Student: The target is a putative inner membrane protein from Pseudomonadota.

Target sequence: MTPRTTALAFLGHLAEGAPDRAAALLAPDAVMTFPGGATFRDLAELAAWSAPRYARIAKRIERAEESAGAVYVSGTLEGAWPDGTPFSGIRFIDRFEVADGLILRQEVWNDMAEHRP

Starting binder sequence: MSSLDSFFGEGLSREAIARVLRSFEGYEAVEPADPLVLFEARIGDLSVQVFFDDEGKPALEISDEDGNVYFEAQIRNLTEESLREAVESALAQR

The predicted pose of the binder on its target:
């Protein structure tokens, strides 16, 4: 399996509501950095941080590319804010570092702050 | 609804795949042991798996316990009819 397929499977499990299966693709010391510099070492911490920020969210992936030893996945976000107001078309890009079939690092950028009601 | 289409929107959705497979006798939903497998089911002694192929595209494979592969295609190239035909053909060959 390639670094690209590892990153895509990780995101796919999260999209399907299977965080334990996504966690199986994380290295033991994996670090996940989210917009604003919020940093997490496990998906439960990330879920707790995310809970008040939206009611639901999904990534619409437009590109997944390997470059210079990293995987870049980009597209747009869609979902609903905590009050149920829908959103779509919010840009994102994830950068993954992958080694030995496991994710060492995920870095997330998006425009959600520019669209927050 | 729309969130699930983000990965499988190229062709059949996860629900459409499951719907076709459930129509076969001997269907069982399976929780995949391999974290790179996104979806797994059995139909009798056949295994149906979905994963991202080497091109980064969702693909579906039908195989048996002996490692014989009866069908493999990217999901974007499948319809409900062609998936049904692939399962029927695999059942006939094993």
């Amino acid at each position: 399996m390639t670094p690209r397929t590892t990153a895509l499977a990780f995101l796919g499990h999260l999209a399907e509501g299977a965080p334990d299966r996504a966690a199986a693709l994380l290295a033991p010391d994996a670090v996940m950095t989210f917009p604003g510099g919020a940093t997490f070492r496990d998906l439960a911490e990330l879920a707790a941080w995310s809970a008040p920020r939206y009611a639901r969210i999904a990534k619409r992936i437009e590109r997944a590319e390997e470059s210079a030893g990293a995987v870049y996945v980009s597209g747009t976000l869609e979902g609903a804010w905590p009050d149920g107001t829908p959103f779509s078309g919010i840009r994102f890009i994830d950068r993954f570092e992958v080694a030995d079939g496991l994710i060492l690092r995920q870095e997330v950028w998006n425009d959600m702050a520019e669209h927050r009601p | 609804m729309s969130s699930l289409d983000s990965f499988f929107g190229e062709g059949l959705s996860r629900e459409a795949i499951a719907r076709v497979l459930r129509s076969f006798e001997g269907y069982e939903a399976v929780e995949p042991a391999d974290p790179l497998v996104l979806f797994e089911a059995r139909i009798g002694d056949l295994s149906v798996q979905v994963f991202f192929d080497d091109e980064g595209k969702p693909a579906l494979e039908i195989s048996d316990e002996d490692g014989n592969v009866y069908f493999e295609a990217q999901i974007r190239n499948l319809t409900e009819e062609s998936l049904r035909e692939a399962v029927e053909s695999a059942l006939a060959q094993r």

Tutor: All structures and outcomes here are computational predictions, and none is measured in an assay.

Student: What does the binder mutation A33->P do?

Tutor: A33 sits in a loop and only grazes target R21. Predicted binding is about the same, so the starting design remains the parent. Proline makes no lasting target contact, suggesting that this side chain contributes little.

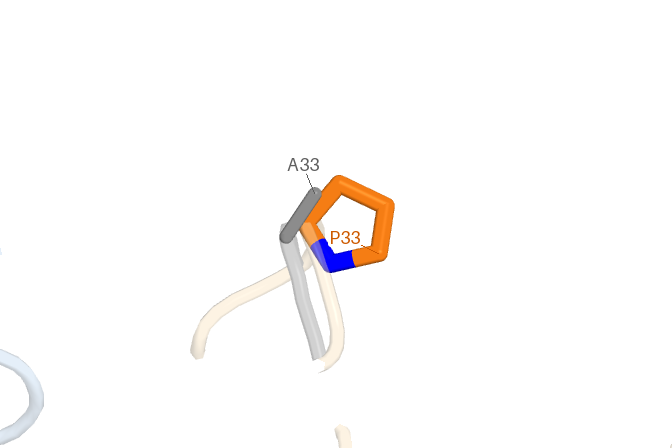
Close-up of A33->P, with the old side chain gray and the new one orange; target residues, blue in close-ups, are too distant to be drawn here. Throughout, dashed lines are the polar contacts of just the one model drawn; a bond that most other predictions lack is treated as absent in the text.

Student: What about G56->W?

Tutor: This strand glycine lightly brushes target R4 and L8. The variant is predicted to bind far worse and has no reliable docked arrangement. There may be no room for a large ring where glycine has only a hydrogen.

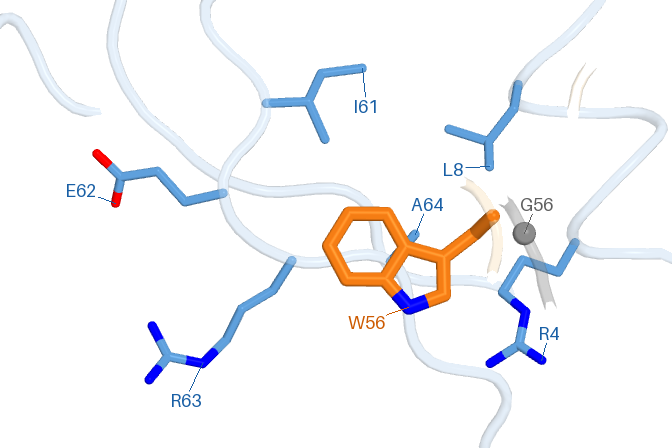
Close-up of G56->W with target R4, L8 and I61 through A64.

Student: And F7->K together with L38->V?

Tutor: F7, in the binder's first helix, rests against target G12 and I61, while strand residue L38 lies against target A9 and G12. Predicted affinity decreases sharply, and the binder's placement becomes uncertain. Charging one nonpolar contact or shortening the other could each be costly, but their effects cannot be separated here.

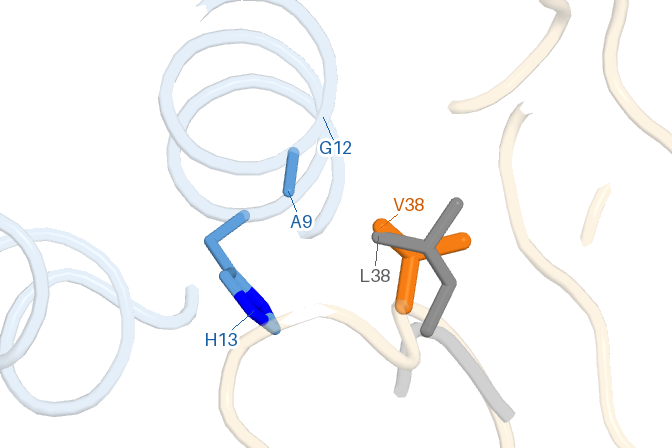
Close-up of L38->V with target A9, G12 and H13.

Student: How does D34->A with L38->R fare?

Tutor: Loop residue D34 makes a backbone hydrogen bond to target R21, and L38 covers target A9 and G12. The pair underperforms badly in silico, with no dependable complex. Arginine may be too long and charged for that patch, or the loop may need aspartate to hold its shape.

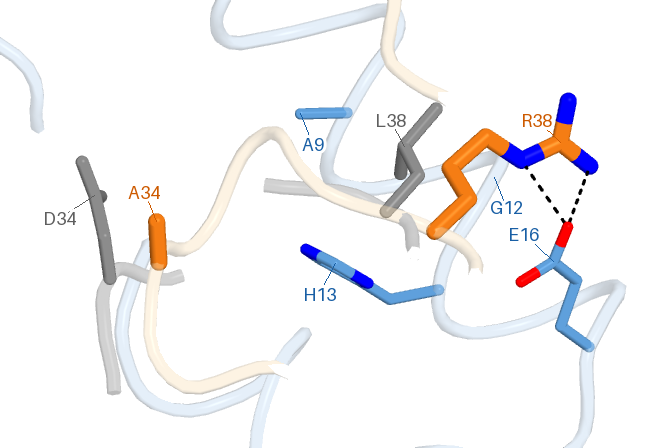
Close-up of L38->R and D34->A with target A9, G12, H13 and E16.

Student: What happens with L36->V?

Tutor: L36, in the same loop, touches target M1. Predicted binding is weaker, and no convincing binding mode emerges. Valine is shorter and branches near the backbone, so it probably reaches the target less well.

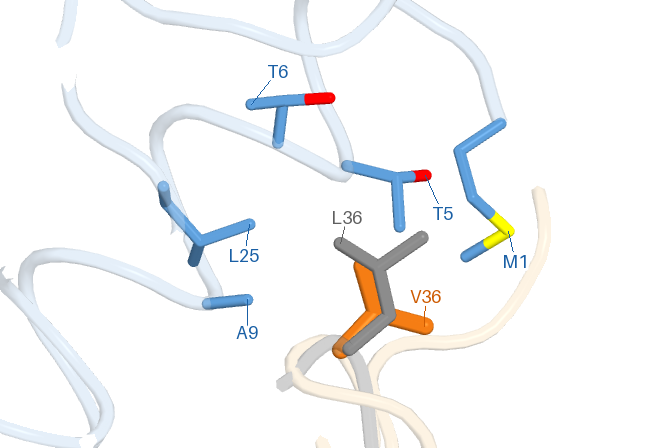
Close-up of L36->V with target M1, T5, T6, A9 and L25.

Student: And L36->M?

Tutor: This replaces the same leucine beside target M1. Predicted affinity increases, and the variant becomes the parent. M36 keeps M1 and adds target T5, T6 and A9, although binder P35 loses target A24 and binder L38 loses A9. A longer, flexible side chain seems to settle better along the target's first helix.

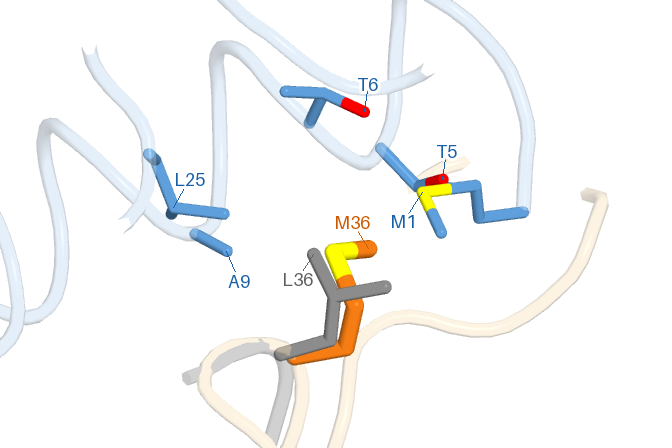
Close-up of L36->M with target M1, T5, T6, A9 and L25.

Student: What does L38->Y do?

Tutor: In the new parent, L38 lies against target G12 and H13. The modelled interface deteriorates severely, leaving no trustworthy placement. Tyrosine may be too bulky so close to the helix. Since the valine and arginine variants also fare poorly, leucine's size and nonpolar character may both matter, though those variants carry other mutations.

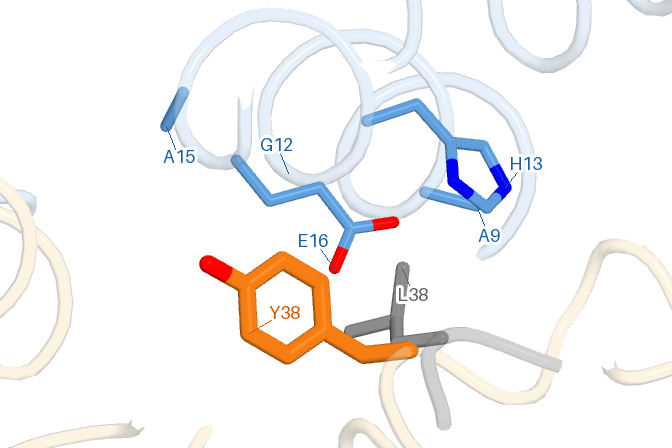
Close-up of L38->Y with target A9, G12, H13, A15 and E16.

Student: What about D34->W?

Tutor: D34 still hydrogen-bonds to target R21 through its backbone. Predicted binding is much weaker, and the docking is unresolved. Tryptophan has the same backbone atoms, so the contact alone does not explain this. Aspartate may shape the loop or complement the arginine's charge, and alanine would do neither.

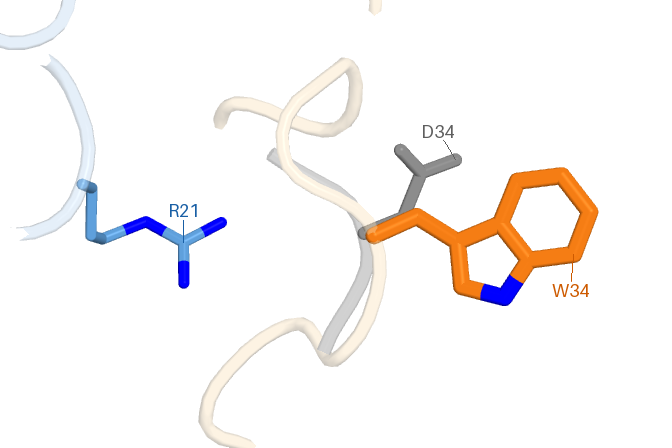
Close-up of D34->W with target R21.

Student: And E31->A?

Tutor: Loop residue E31 forms a salt bridge with target R21. Predicted affinity is essentially unchanged, and the parent stays. Alanine has no steady target contact. Elsewhere, binder F7 replaces binder F8 against target I61, and binder P35 regains target A24. The bridge looks dispensable, perhaps because water competes for exposed charges.

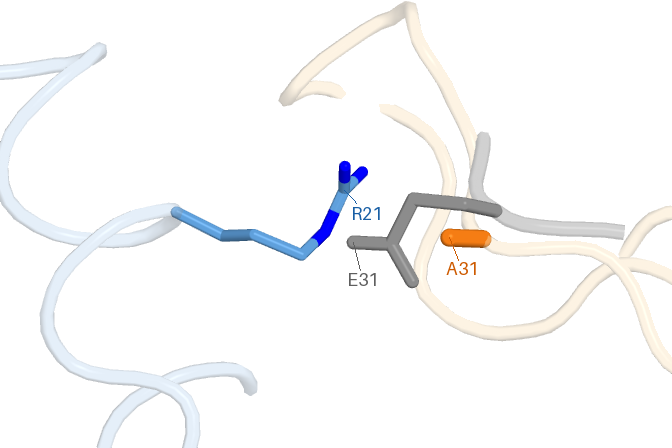
Close-up of E31->A with target R21.

Student: What comes of M36->A?

Tutor: M36 spans target M1, T5, T6 and A9. The variant is predicted to bind much worse and finds no credible position on the target. A methyl group presumably cannot cover that surface, which fits the trend from valine through leucine to methionine.

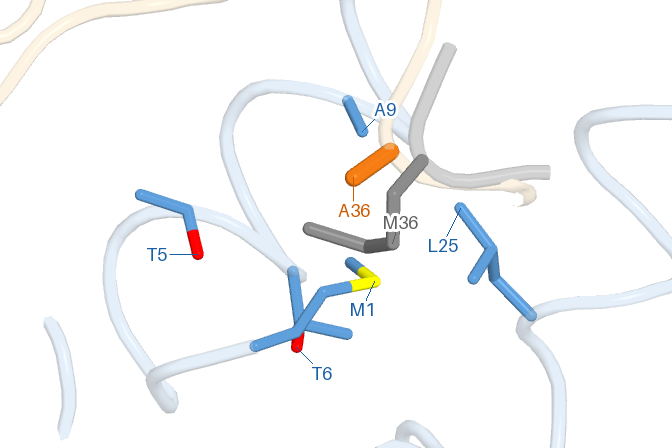
Close-up of M36->A with target M1, T5, T6, A9 and L25.

Student: How about P35->L with A41->Y?

Tutor: Loop residue P35 touches target L25 and makes a backbone hydrogen bond to target H13. A41, on a strand, has no steady target contact. The modelled interface improves greatly, and both mutations enter the parent. L35 retains proline's contacts and adds target R21 and A24, while Y41 stays off the interface. Binder F7 gains target I61, binder M36 trades target T5 for L25, and binder F52 loses target A9. Fuller nonpolar packing by leucine is a plausible cause, but tyrosine could contribute indirectly.

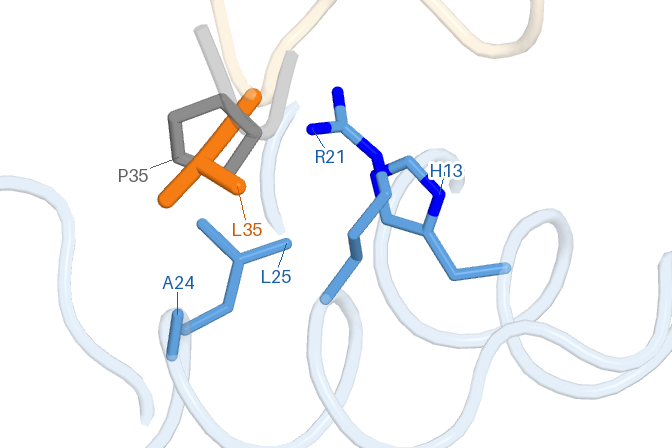
Close-up of P35->L with target H13, R21, A24 and L25.

Student: What does F7->M do?

Tutor: F7 now contacts target L11, G12, A15 and I61. Methionine outperforms it in silico and is carried forward. M7 gives up A15, keeps the rest and forms a backbone-to-backbone hydrogen bond with target K59. Binder R14 also gains packing against target E16. A flexible side chain may let the backbone approach the target's strand while preserving nonpolar contact.

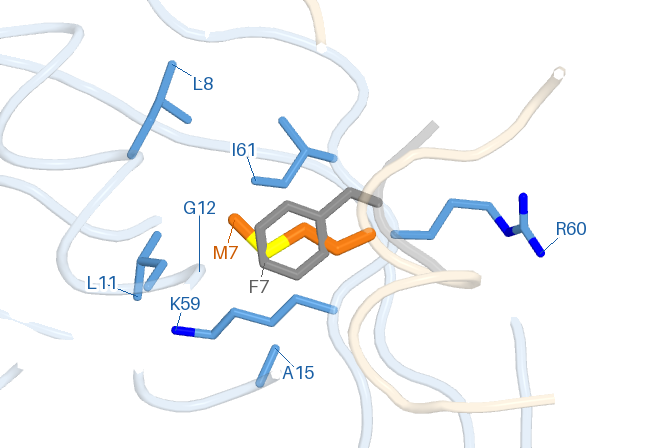
Close-up of F7->M with target L8, L11, G12, A15, K59, R60 and I61.

Student: And M7->F combined with L35->P?

Tutor: M7 touches target L11, G12 and I61 and bonds to K59. L35 touches target R21, A24 and L25 and bonds to H13. Predicted affinity decreases steeply, so the parent stands. F7 contacts A15 and K59 but lacks the hydrogen bond, and P35 keeps only H13 and L25. Among other shifts, binder E31 loses its salt bridge and binder M36 loses L25. Y41 is still present, so it apparently cannot make up for the two reversions.

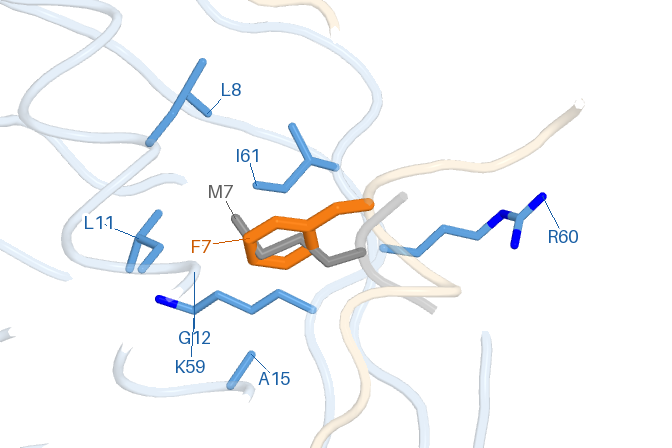
Close-up of M7->F with target L8, L11, G12, A15, K59, R60 and I61.

Student: What about L4->I?

Tutor: L4, in the binder's first helix, rests on target G12 and A15. The variant performs comparably in silico, and the parent keeps leucine. I4 exchanges A15 for target E16, which binder F39 also contacts. Either nonpolar shape seems to serve here.

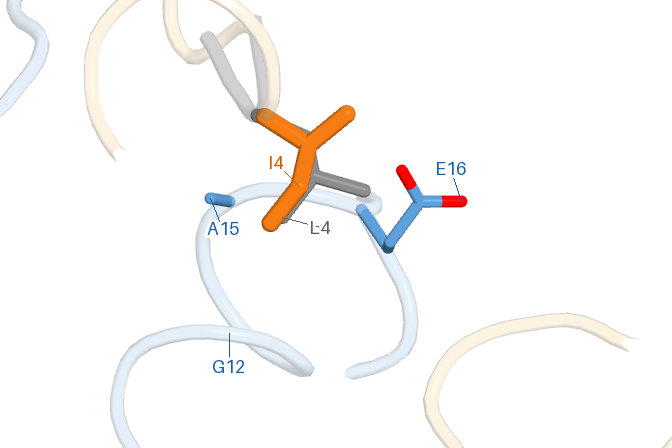
Close-up of L4->I with target G12, A15 and E16.

Student: How does M7->Q fare?

Tutor: M7 nestles among target L11, G12 and I61, with its backbone bonded to K59. Predicted binding is far weaker. Q7 holds only I61, through packing and a backbone-to-backbone hydrogen bond, and binder L4 loses target G12 and A15. Glutamine has about methionine's length, so its polarity is the likely problem, as may be true of lysine earlier.

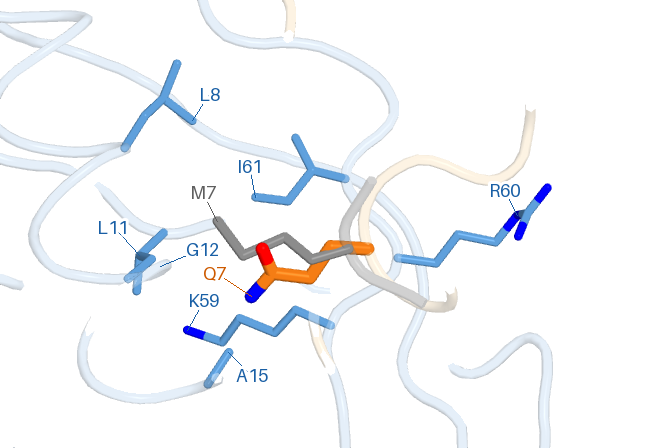
Close-up of M7->Q with target L8, L11, G12, A15, K59, R60 and I61.

Student: And S3->L?

Tutor: S3, near the start of the binder's first helix, touches target A15. The variant underperforms in silico and is not kept. L3 retains A15 and adds target A58, so the contacts do not explain the decline.

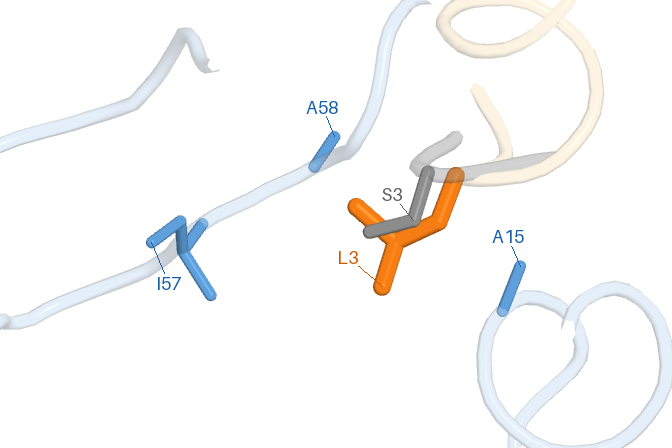
Close-up of S3->L with target A15, I57 and A58.

Student: Which design comes out best overall?

Tutor: The one carrying F7->M, P35->L, L36->M and A41->Y. It is predicted to bind far better than the starting design, with a confidently modelled interface.

Final sequence: MSSLDSMFGEGLSREAIARVLRSFEGYEAVEPADLMVLFEYRIGDLSVQVFFDDEGKPALEISDEDGNVYFEAQIRNLTEESLREAVESALAQR

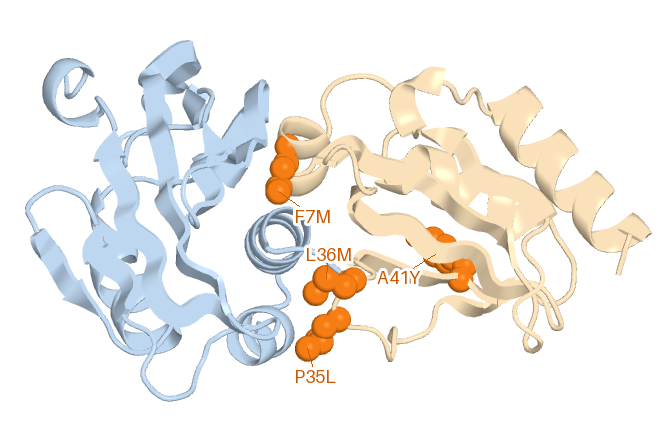
The whole final complex, with the target pale blue, the binder pale orange and the side chains that differ from the start as orange spheres.

Student: What does this target want from a binder?

Tutor: The predictions favor nonpolar side chains fitted along and beside its first helix. Methionine suits binder position 7, against target L11, G12 and I61, and position 36, against target M1, T6, A9 and L25. Leucine is favored at 38, over target G12, and probably at 35, against target R21, A24 and L25, although that mutation is never tested alone. Leucine or isoleucine serves at 4.

Backbone hydrogen bonds complete the modelled interface: binder P32, D34 and V37 to target R21, L35 to target H13, M7 to target K59, and D54 to target R4. The predictions favor keeping aspartate at binder position 34, while the E31 salt bridge appears optional. They disfavor polar residues at 7, short ones at 36, large rings at 34, 38 and 56, and leucine at 3.